# Heavy- and light-chain replacements on an antibody Fv against a Nif11 domain-containing protein

The target is a Nif11 domain-containing protein from Pseudoalteromonas, and the binder is an antibody Fv, numbered sequentially along each chain.

Target sequence: MGLNSNGLKQFSENLKKLQNKQSVPLDDLMTDKFIADNTHHKTFEKLLNASGYSVETESDFEVIPDDKWDIHIANCTNFSSWQEMQQAAANEYVSKQLLG

Starting Fv, heavy then light chain: VH: QVQLVQSGAEVKKPGASVKVSCKASGYTGSGQEVSWVRQAPGQGIEWMGWINPYKGETNYAQKVQGRVTMTTDRSTSTAYMDLRSLRSDDTAVYYCARPAYYRGLYYSFDNGMSVWGQGTTVTVSS VL: DVVMTQSPLSLPVTLGQPASISCRSSQSLLDSFGFTDLNWFQQRPGQSPRRLIYKVSYRDSGVPDRFSGSGSGTDFTLKISRVEAEDVGFYYCMQDLQSPYTFGGGTKVEIK

The predicted pose of the binder on its target:
């Protein structure tokens, strides 16, 4: 992390870029590194397949029962819920955008 | 695209309860928090609480804590606000509000109150 | 609780002229993602509130570009570059950084 004059300018510019980005595709959030670091699986696709749900569209993901999805997440990750997992992934994503 | 339709006006006596419904249409899922606010006649807007339909987690404003229960029914895409032990100063228009974007294949940083119901007038009078 | 203070409480304006509404928060509204969680709402007479601006300066879909938001730290401004008759009503700032979410007291915009 560069905290000299150039690093502070780059951090400020990265913050502005992030603030212009209002949403992130889930697959950009759930990187292979994040999944491998925090779950029993190597990729988000493998984590999803282990649940038994087929997700190809937004409506496919939306219809998954929340309680069953949360149980799956709690069983195979370091998180207790999908919301907790997403927040952790988003925090890591934001940190990478700001420092990178 | 998401629309919120609330239940109709209610007239109640002090000490009674009211349950306001807020039905979402134009999407097939859930996972977005629903906030409830109210506006007394001629007054500003007061936040009452939210419910996260994903886990049913709630957070209530202290002024209504103990008198309010917020619930959801994901099978009907409907949120409910139940306010008990009504007083005359509970007379207000009650609104539900939530984000337009629902979580699916995208994570949105806009999780605010972009979509509002039409309001439900609750009148508490003796 | 985060206190939101609006000024002025009443804003009589001439059609076609600019209008400016101030909002101050009692603390920083910076969230963990680097956004500032400050919103502006419009409520026309007899209608539900409508969000105009979120995250200080992002216009909601369908909001005319004569509305703009700005601010830094704890001081925020909603501007209407040229007031139209349909802009009459109440305007509220609101923070959603932390519960309880809190609104400003409102500003009544009216044509003089």
């Amino acid at each position: 992390m560069g905290l000299n004059s150039n690093g502070l300018k780059q951090f400020s510019e990265n913050l502005k870029k992030l603030q212009n980005k209002q949403s992130v595709p889930l697959d950009d959030l759930m990187t292979d590194k994040f999944i491998a670091d925090n779950t029993h699986h190597k990729t988000f696709e493998k984590l999803l397949n282990a649940s038994g749900y087929s997700v190809e569209t937004e409506s496919d993901f939306e219809v998954i029962p929340d309680d069953k999805w949360d149980i799956h997440i709690a069983n195979c990750t370091n998180f207790s819920s999908w919301q907790e997992m997403q927040q952790a992934a988003a925090n890591e994503y934001v940190s990478k955008q700001l420092l990178g | 695209q998401v629309q919120l339709v609330q239940s109709g006006a209610e007239v109640k006596k002090p000490g009674a309860s009211v349950k306001v419904s807020c039905k979402a249409s134009g999407y097939t899922g859930s996972g977005q928090e629903v906030s409830w606010v109210r506006q007394a006649p001629g007054q500003g807007i007061e936040w009452m609480g939210w419910i996260n339909p994903y886990k049913g987690e709630t957070n209530y404003a202290q002024k209504v804590q103990g008198r309010v229960t917020m619930t959801t029914d994901r099978s009907t895409s409907t949120a409910y606000m139940d306010l008990r032990s009504l007083r005359s100063d509970d007379t207000a228009v009650y609104y539900c509000a939530r984000p337009a974007y629902y979580r699916g294949l995208y994570y949105s940083f806009d999780n605010g109150m972009s979509v509002w119901g039409q309001g439900t007038t609750v009148t508490v009078s003796s | 609780d985060v206190v939101m203070t609006q000024s002025p409480l009443s804003l009589p304006v001439t059609l076609g002229q600019p209008a400016s509404i101030s909002c101050r928060s009692s603390q920083s509204l910076l969230d963990s993602f680097g956004f500032t969680d400050l919103n502006w709402f419009q409520q026309r007479p007899g209608q539900s509130p409508r969000r105009l601006i979120y995250k200080v300066s992002y216009r909601d879909s369908g909001v005319p570009d004569r509305f703009s938001g700005s601010g830094s730290g704890t001081d925020f401004t909603l501007k209407i570059s040229r007031v139209e008759a349909e802009d009459v009503g109440f305007y509220y700032c609101m923070q959603d950084l932390q519960s309880p979410y809190t609104f400003g007291g409102g500003t009544k915009v009216e044509i003089k």

Nothing here was measured at the bench: the structures and the binding outcomes alike are computational predictions.

## Trial 1: heavy-chain Tyr107Ser with light-chain Phe33Leu

All told, the variant carrying heavy-chain Tyr107Ser and light-chain Phe33Leu is predicted to bind the target more weakly, so the starting design stays the incumbent. Tyr107, in CDR-H3, pairs backbone to backbone with target Val24 and lays its ring against target Leu29, Gln86 and Ala90. Phe33, in CDR-L1, covers target Ala90, Asn91 and Val94. The model can't place either new side chain reliably. Both replacements give up aromatic surface, which probably hurts, but the pair can't say which matters more.

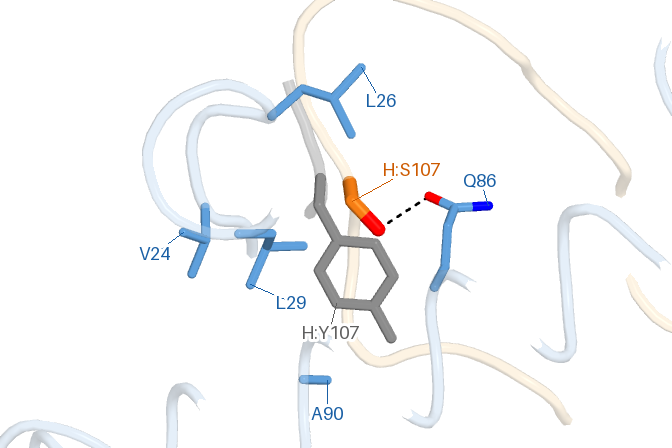
Close-up of heavy-chain Tyr107Ser, old side chain gray and new one orange, with target Val24, Leu26, Leu29, Gln86 and Ala90 in blue. These views use one predicted model apiece and draw its polar contacts as dashes; the text goes by what most predictions agree on, which may be fewer bonds.

## Trial 2: heavy-chain Tyr107Gln

Binding to the target is what is examined for the heavy-chain Tyr107Gln variant, and the predicted result is a loss relative to the incumbent, which stays in place. This time the CDR-H3 position is tested alone. Tyrosine's ring sits against target Leu29, Gln86 and Ala90; for glutamine there is no dependable modelled position. A plausible reason is that glutamine, though fairly long, is polar and has no ring to cover the greasy part of this patch.

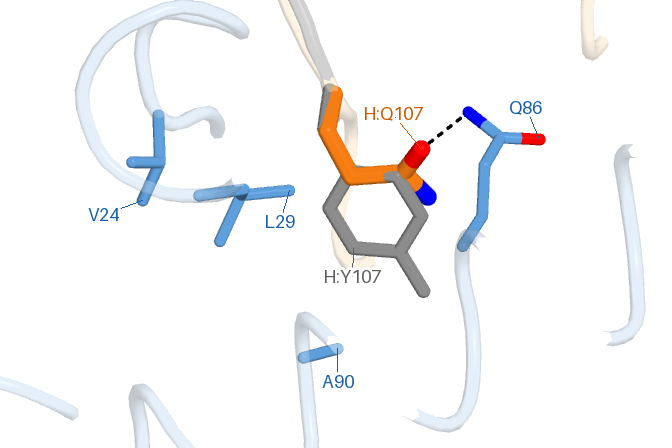
Close-up of heavy-chain Tyr107Gln near target Val24, Leu29, Gln86 and Ala90.

## Trial 3: heavy-chain Phe109Leu

Provided heavy-chain Phe109Leu is present, the binder's hold on the target is expected to loosen, and the replacement is dropped. Phe109, also in CDR-H3, packs against target Val24 and Val94, while its backbone pairs with that of target Gln22. The model doesn't settle on a placement for leucine. Leucine is still hydrophobic, so the likely shortfall is the size and flat aromatic face of the ring rather than greasiness as such.

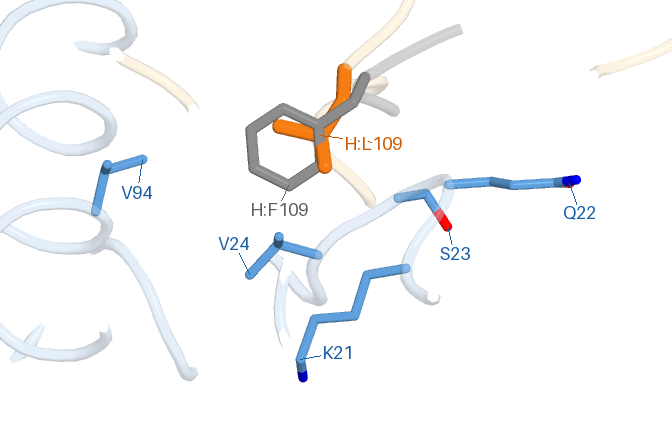
Close-up of heavy-chain Phe109Leu with target Lys21, Gln22, Ser23, Val24 and Val94.

## Trial 4: light-chain Phe33Arg

Per the model, light-chain Phe33Arg probably enhances recognition of the target, and it becomes part of the incumbent. The old CDR-L1 phenylalanine packs on target Ala90, Asn91 and Val94. Arginine keeps the contact with Val94 and adds a hydrogen bond to Asn91. The inference is that this mixed patch suits a long side chain that can do both jobs: its carbon chain lies along the valine while its polar end meets the asparagine.

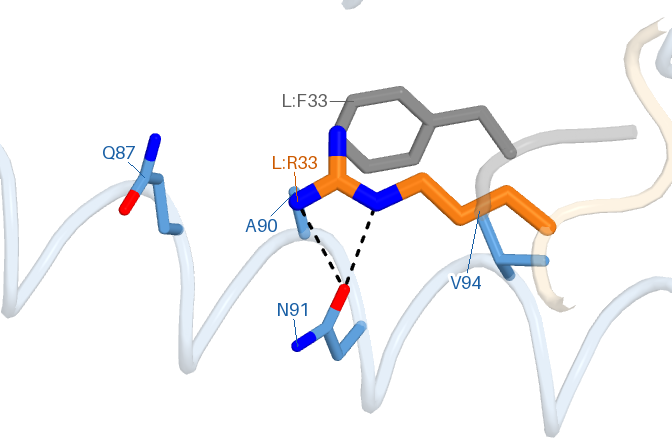
Close-up of light-chain Phe33Arg with target Gln87, Ala90, Asn91 and Val94.

## Trial 5: heavy-chain Arg103Ile

What heavy-chain Arg103Ile does to predicted binding is weaken it, and by a large margin; the incumbent is unchanged. In CDR-H3, Arg103 hydrogen-bonds to the backbone of target Phe61, Glu62 and Ile64, forms a salt bridge with target Asp66, and packs on Phe61, Ile64, Trp69 and Trp82. Isoleucine has no trustworthy pose. It is also uncharged and can't hydrogen-bond through its side chain, so the polar part of that network presumably has no replacement.

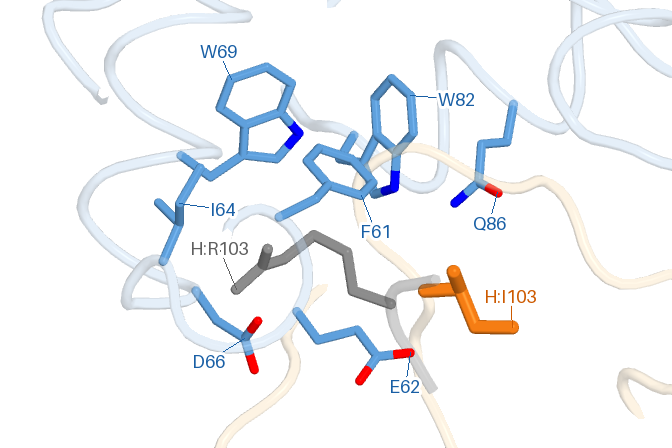
Close-up of heavy-chain Arg103Ile, the variant laid onto the earlier design's pose, with target Phe61, Glu62, Ile64, Asp66, Trp69, Trp82 and Gln86.

## Trial 6: heavy-chain Leu105Phe with heavy-chain Tyr106Ser

All told, the variant with heavy-chain Leu105Phe and Tyr106Ser is predicted to bind the target more strongly, and both replacements are carried forward. These are neighbors in CDR-H3. Leu105 packs on target Glu58 and pairs backbone to backbone with target Leu26. Phe105 keeps that pairing, spreads over target Val55, Thr57, Glu58 and Phe61, and its backbone also bonds to Glu58. Tyr106 packs on target Ser23 and Pro25, whereas Ser106 makes only fleeting contacts. The larger ring at 105 probably accounts for the wider packing, but the two were never separated.

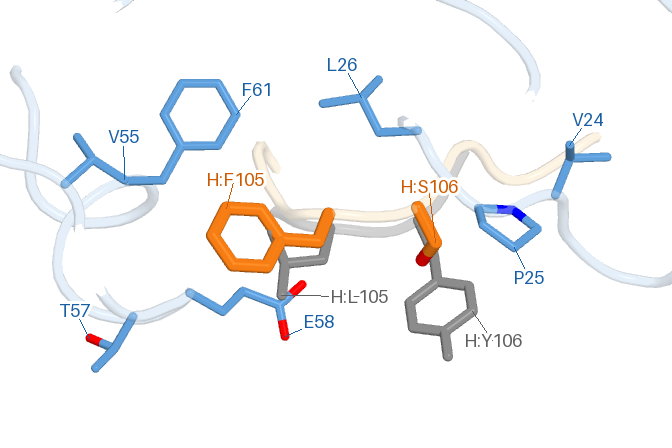
Close-up of heavy-chain Leu105Phe and Tyr106Ser with target Val24, Pro25, Leu26, Val55, Thr57, Glu58 and Phe61.

## Trial 7: heavy-chain Phe105Arg with light-chain Leu30His

Binding to the target is what is examined for the variant joining heavy-chain Phe105Arg and light-chain Leu30His, and the predicted result is a loss relative to the incumbent, which stands. Arg105 keeps the backbone pairing with target Leu26 and some packing on Glu58, but loses Val55, Thr57 and Phe61. In CDR-L1, Leu30 has only a marginal contact with target Gln19, and His30 has no lasting one. Heavy-chain Tyr107 gains a hydrogen bond to target Gln87, which evidently doesn't compensate. Lost aromatic packing at 105 is the likelier cause, though not an isolated one.

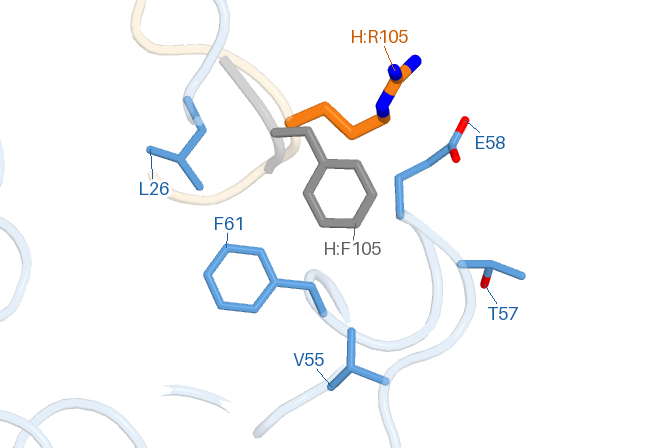
Close-up of heavy-chain Phe105Arg with target Leu26, Val55, Thr57, Glu58 and Phe61.

## Trial 8: heavy-chain Tyr107Asn

Provided heavy-chain Tyr107Asn is present, the binder's hold on the target is expected to loosen greatly, so the tyrosine stays. The incumbent's ring still rests on target Leu29, Gln86 and Ala90, and asparagine can't be positioned there with any confidence. Asparagine is short, polar and ringless, which probably leaves this patch poorly covered.

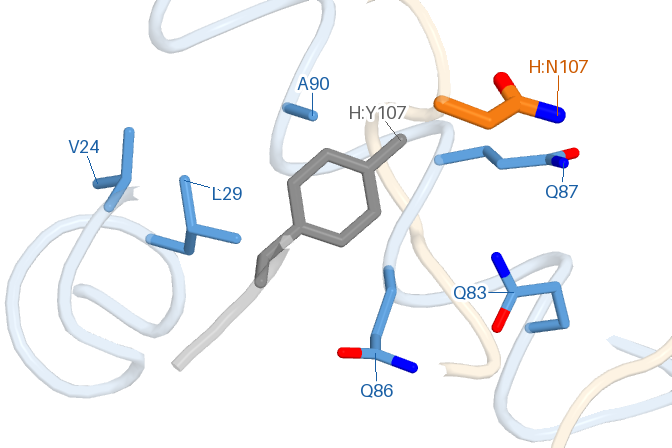
Close-up of heavy-chain Tyr107Asn, the variant laid onto the earlier design's pose, with target Val24, Leu29, Gln83, Gln86, Gln87 and Ala90.

## Trial 9: light-chain Leu30Ser

Per the model, light-chain Leu30Ser probably leaves recognition of the target about as it was, and the incumbent is kept. Leu30 in CDR-L1 only grazes target Gln19, and Ser30 has no stable contact at all. With so little to lose, a neutral result makes sense.

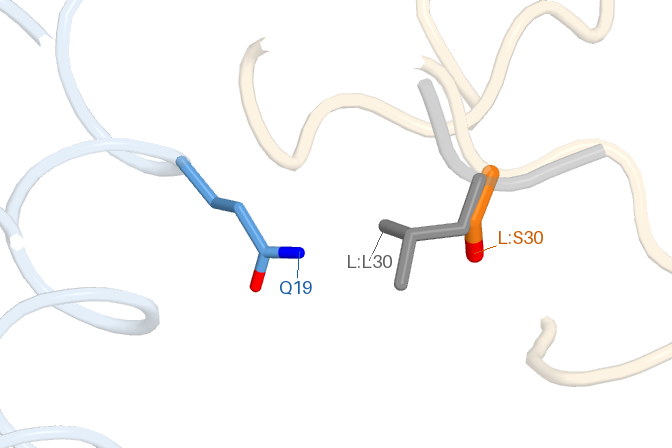
Close-up of light-chain Leu30Ser near target Gln19.

## Trial 10: heavy-chain Ser30Lys with heavy-chain Phe105Leu

What heavy-chain Ser30Lys and Phe105Leu together do to predicted binding is weaken it, and neither is kept. In CDR-H1, Ser30 sits at the edge of target Asp70 and Gln83; Lys30 shifts to equally slight contacts with target Asp66 and Asp67. Leu105 retains both backbone links, to target Leu26 and Glu58, but packs only on Glu58. The smaller side chain probably covers too little, and the lysine's positive charge wins no firm contact with the acids.

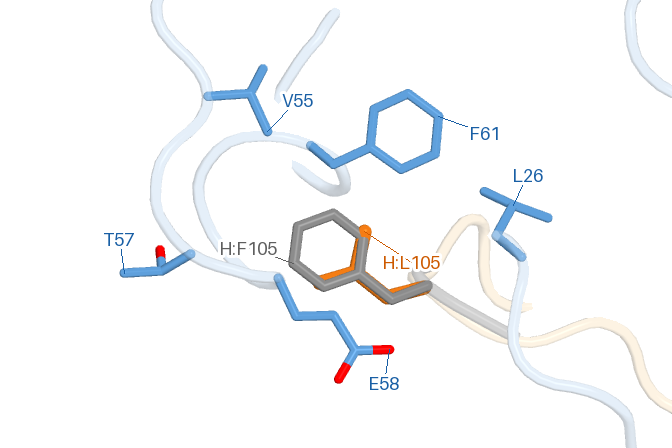
Close-up of heavy-chain Phe105Leu with target Leu26, Val55, Thr57, Glu58 and Phe61.

## Trial 11: heavy-chain Gly31Lys with heavy-chain Phe105Lys

All told, the variant with heavy-chain Gly31Lys and Phe105Lys is predicted to bind the target more weakly, and the incumbent holds. Lys31, in CDR-H1, gains salt bridges with target Asp67 and Asp70, and framework Arg74 picks up another with Asp67. Lys105, however, packs only on Glu58 and loses the backbone bond to it. The new charge pairs seemingly don't make up for the aromatic surface lost at 105.

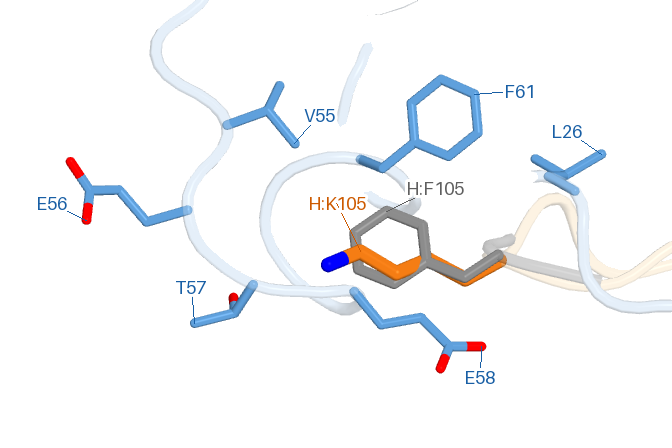
Close-up of heavy-chain Phe105Lys with target Leu26, Val55, Glu56, Thr57, Glu58 and Phe61.

## Trial 12: heavy-chain Thr28Asp with heavy-chain Arg103Met

Binding to the target is what is examined for the variant pairing heavy-chain Thr28Asp with Arg103Met, and the predicted result is a loss relative to the incumbent, which remains. Thr28, in CDR-H1, hydrogen-bonds to target Asp66; Asp28 instead puts a second negative charge beside it. Met103 still packs on target Phe61, Ile64 and Trp69, but the salt bridge and backbone hydrogen bonds made by Arg103 are gone. Light-chain Tyr58 also loses its contacts with target Asn20. Both replacements look unfavorable, and their shares can't be divided.

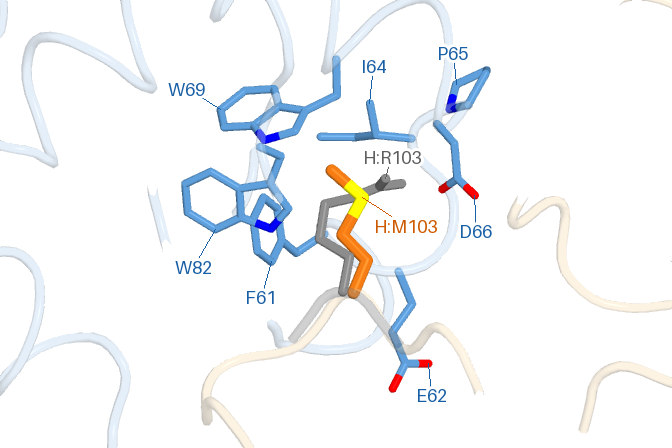
Close-up of heavy-chain Arg103Met with target Phe61, Glu62, Ile64, Pro65, Asp66, Trp69 and Trp82.

## Trial 13: light-chain Tyr58Phe

Provided light-chain Tyr58Phe is present, the binder's hold on the target is expected to tighten, and the replacement joins the incumbent. Tyr58, in CDR-L2, hydrogen-bonds to the backbone of target Gln19, Asn20 and Lys21. Phe58 loses those bonds but still packs on target Asn20 and Gln22. Elsewhere, heavy-chain Phe109 now packs on target Lys21, and light-chain Arg33 bonds to the backbone of target Gln87. Those gains may help, but the contacts don't fully explain the improvement.

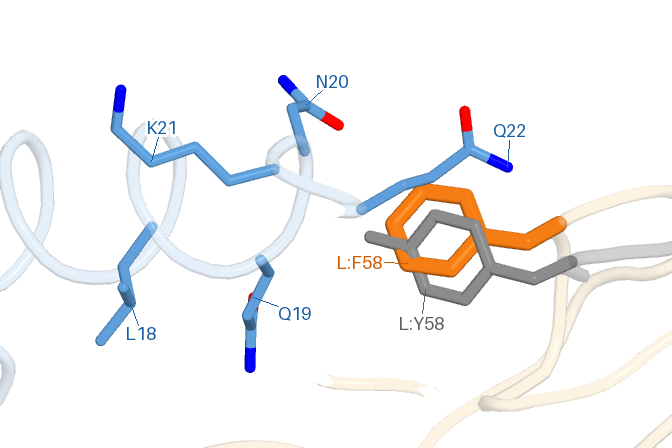
Close-up of light-chain Tyr58Phe with target Leu18, Gln19, Asn20, Lys21 and Gln22.

## Trial 14: heavy-chain Gly31Ser

Per the model, heavy-chain Gly31Ser probably leaves recognition of the target intact, and glycine is retained. Ser31 in CDR-H1 only skims target Asp66 and Gln83, much as Gly31 does with Gln83. Two contacts elsewhere disappear, Phe109 on target Leu18 and Arg33 to the Gln87 backbone, with no clear predicted cost.

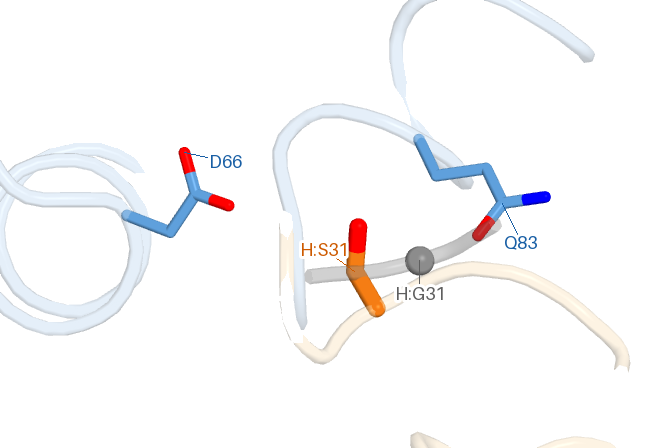
Close-up of heavy-chain Gly31Ser near target Asp66 and Gln83.

## Trial 15: light-chain Arg33Asn

What light-chain Arg33Asn does to predicted binding is weaken it, so arginine stays. Asn33 still packs on target Val94, but the hydrogen bonds to target Asn91 and the Gln87 backbone are lost. Asparagine is polar too, so its shorter reach is the probable problem. A new hydrogen bond from heavy-chain Tyr54 to target Asp70 doesn't rescue it.

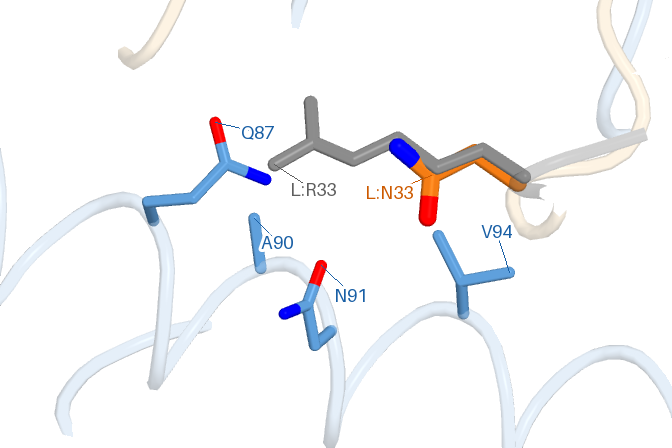
Close-up of light-chain Arg33Asn with target Gln87, Ala90, Asn91 and Val94.

## Trial 16: heavy-chain Val34Ile with light-chain Arg33Asn

All told, the variant with heavy-chain Val34Ile and light-chain Arg33Asn is predicted to bind the target more weakly, and the incumbent is untouched. Position 34, in CDR-H1, has no steady target contact with either side chain. Asn33 again loses arginine's hydrogen bonds, in line with its result alone, and Phe109 drops its packing on target Lys21.

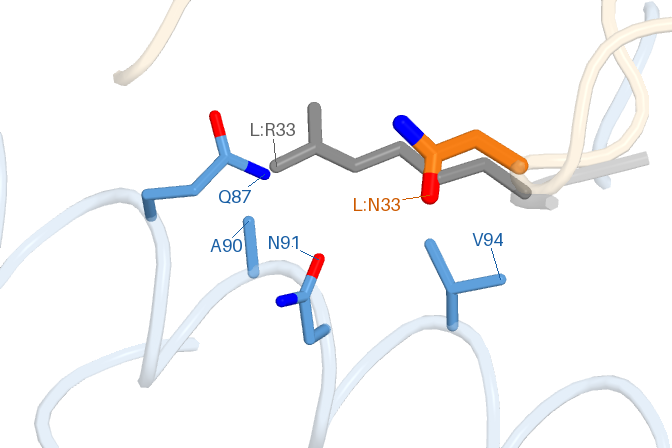
Close-up of light-chain Arg33Asn, from the variant that also carries heavy-chain Val34Ile, with target Gln87, Ala90, Asn91 and Val94.

## Trial 17: heavy-chain Phe105Leu with light-chain Arg33Asn

Binding to the target is what is examined for the variant combining heavy-chain Phe105Leu and light-chain Arg33Asn, and the predicted result is a loss relative to the incumbent, which carries on. Leu105 keeps its backbone bonds and packs on target Glu58 and Phe61, but no longer on Val55 or Thr57. Asn33 makes only glancing contacts. Arg33Asn is already unfavorable alone, so the extra cost of leucine, if any, stays open.

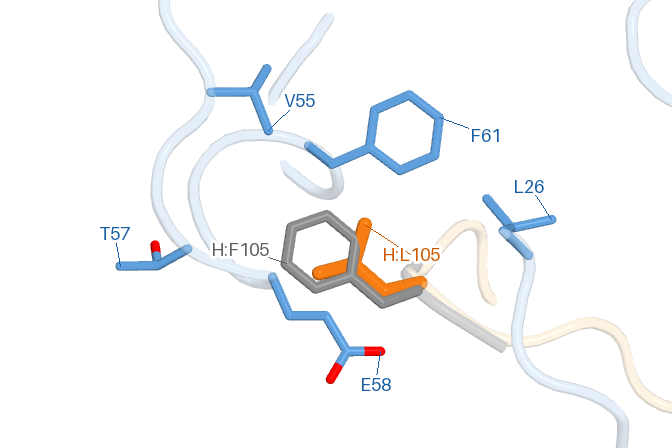
Close-up of heavy-chain Phe105Leu with target Leu26, Val55, Thr57, Glu58 and Phe61.

## Trial 18: heavy-chain Tyr54Asn with heavy-chain Tyr102Arg

Provided heavy-chain Tyr54Asn and Tyr102Arg are present, the binder's hold on the target is expected to tighten, and both are adopted. In CDR-H2, Tyr54 packs on target Ser80 and Ser81, while Asn54 hydrogen-bonds to Ser81 and Gln83. In CDR-H3, Tyr102 packs on target Glu62; Arg102 does too, and adds a salt bridge. Polar matched to polar and positive to negative is a reasonable explanation, with credit shared between the two.

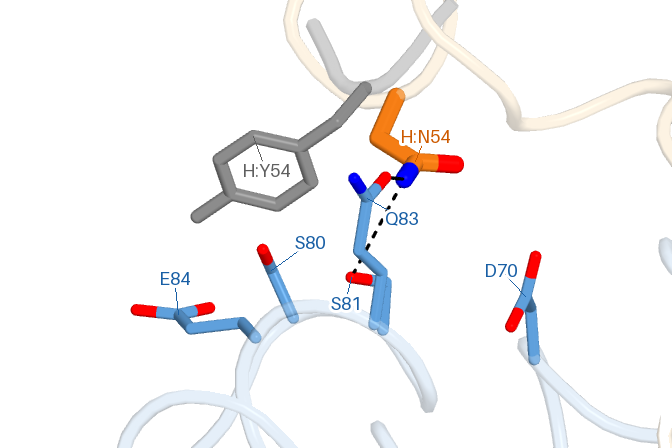
Close-up of heavy-chain Tyr54Asn with target Asp70, Ser80, Ser81, Gln83 and Glu84.

## The overall best design

The last incumbent is the overall best, predicted to bind far more strongly than the start. It carries heavy-chain Tyr54Asn, Tyr102Arg, Leu105Phe and Tyr106Ser, plus light-chain Phe33Arg and Tyr58Phe.

Final Fv, heavy then light chain: VH: QVQLVQSGAEVKKPGASVKVSCKASGYTGSGQEVSWVRQAPGQGIEWMGWINPNKGETNYAQKVQGRVTMTTDRSTSTAYMDLRSLRSDDTAVYYCARPAYRRGFSYSFDNGMSVWGQGTTVTVSS VL: DVVMTQSPLSLPVTLGQPASISCRSSQSLLDSRGFTDLNWFQQRPGQSPRRLIYKVSFRDSGVPDRFSGSGSGTDFTLKISRVEAEDVGFYYCMQDLQSPYTFGGGTKVEIK

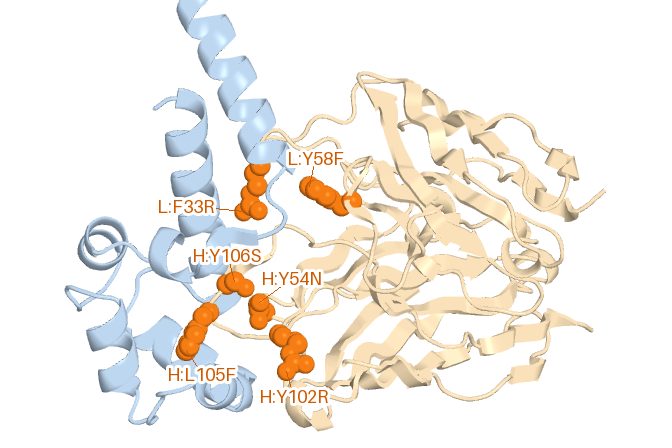
The whole final complex, target pale blue and binder pale orange, with the side chains that differ from the start as orange spheres.

## What this target wants from a binder

The predictions favor a CDR-H3 that does most of the work. Heavy-chain 107 wants tyrosine: glutamine and asparagine both fail alone, and serine fails in company. At 109, phenylalanine is favored over leucine. At 105, phenylalanine looks best for covering target Val55, Thr57 and Phe61; leucine, arginine and lysine all fare worse there, though always alongside another replacement.

Charge matters where the target is acidic. Heavy-chain Arg103 should stay, since isoleucine alone is very costly and methionine, tested with Thr28Asp, also loses. Arg102 opposite target Glu62 and Asn54 near target Ser81 and Gln83 look helpful as a pair. An added acid beside target Asp66 is best avoided.

On the light chain, position 33 favors arginine, long enough to reach target Asn91 while packing on Val94; asparagine is too short a substitute. Position 58 favors phenylalanine over tyrosine, for reasons the contacts leave partly open. Light-chain 30 and heavy-chain 31 tolerate serine, so the edge of the interface offers little. New salt bridges there, as with Lys31, don't appear to repay a loss in the CDR-H3 core.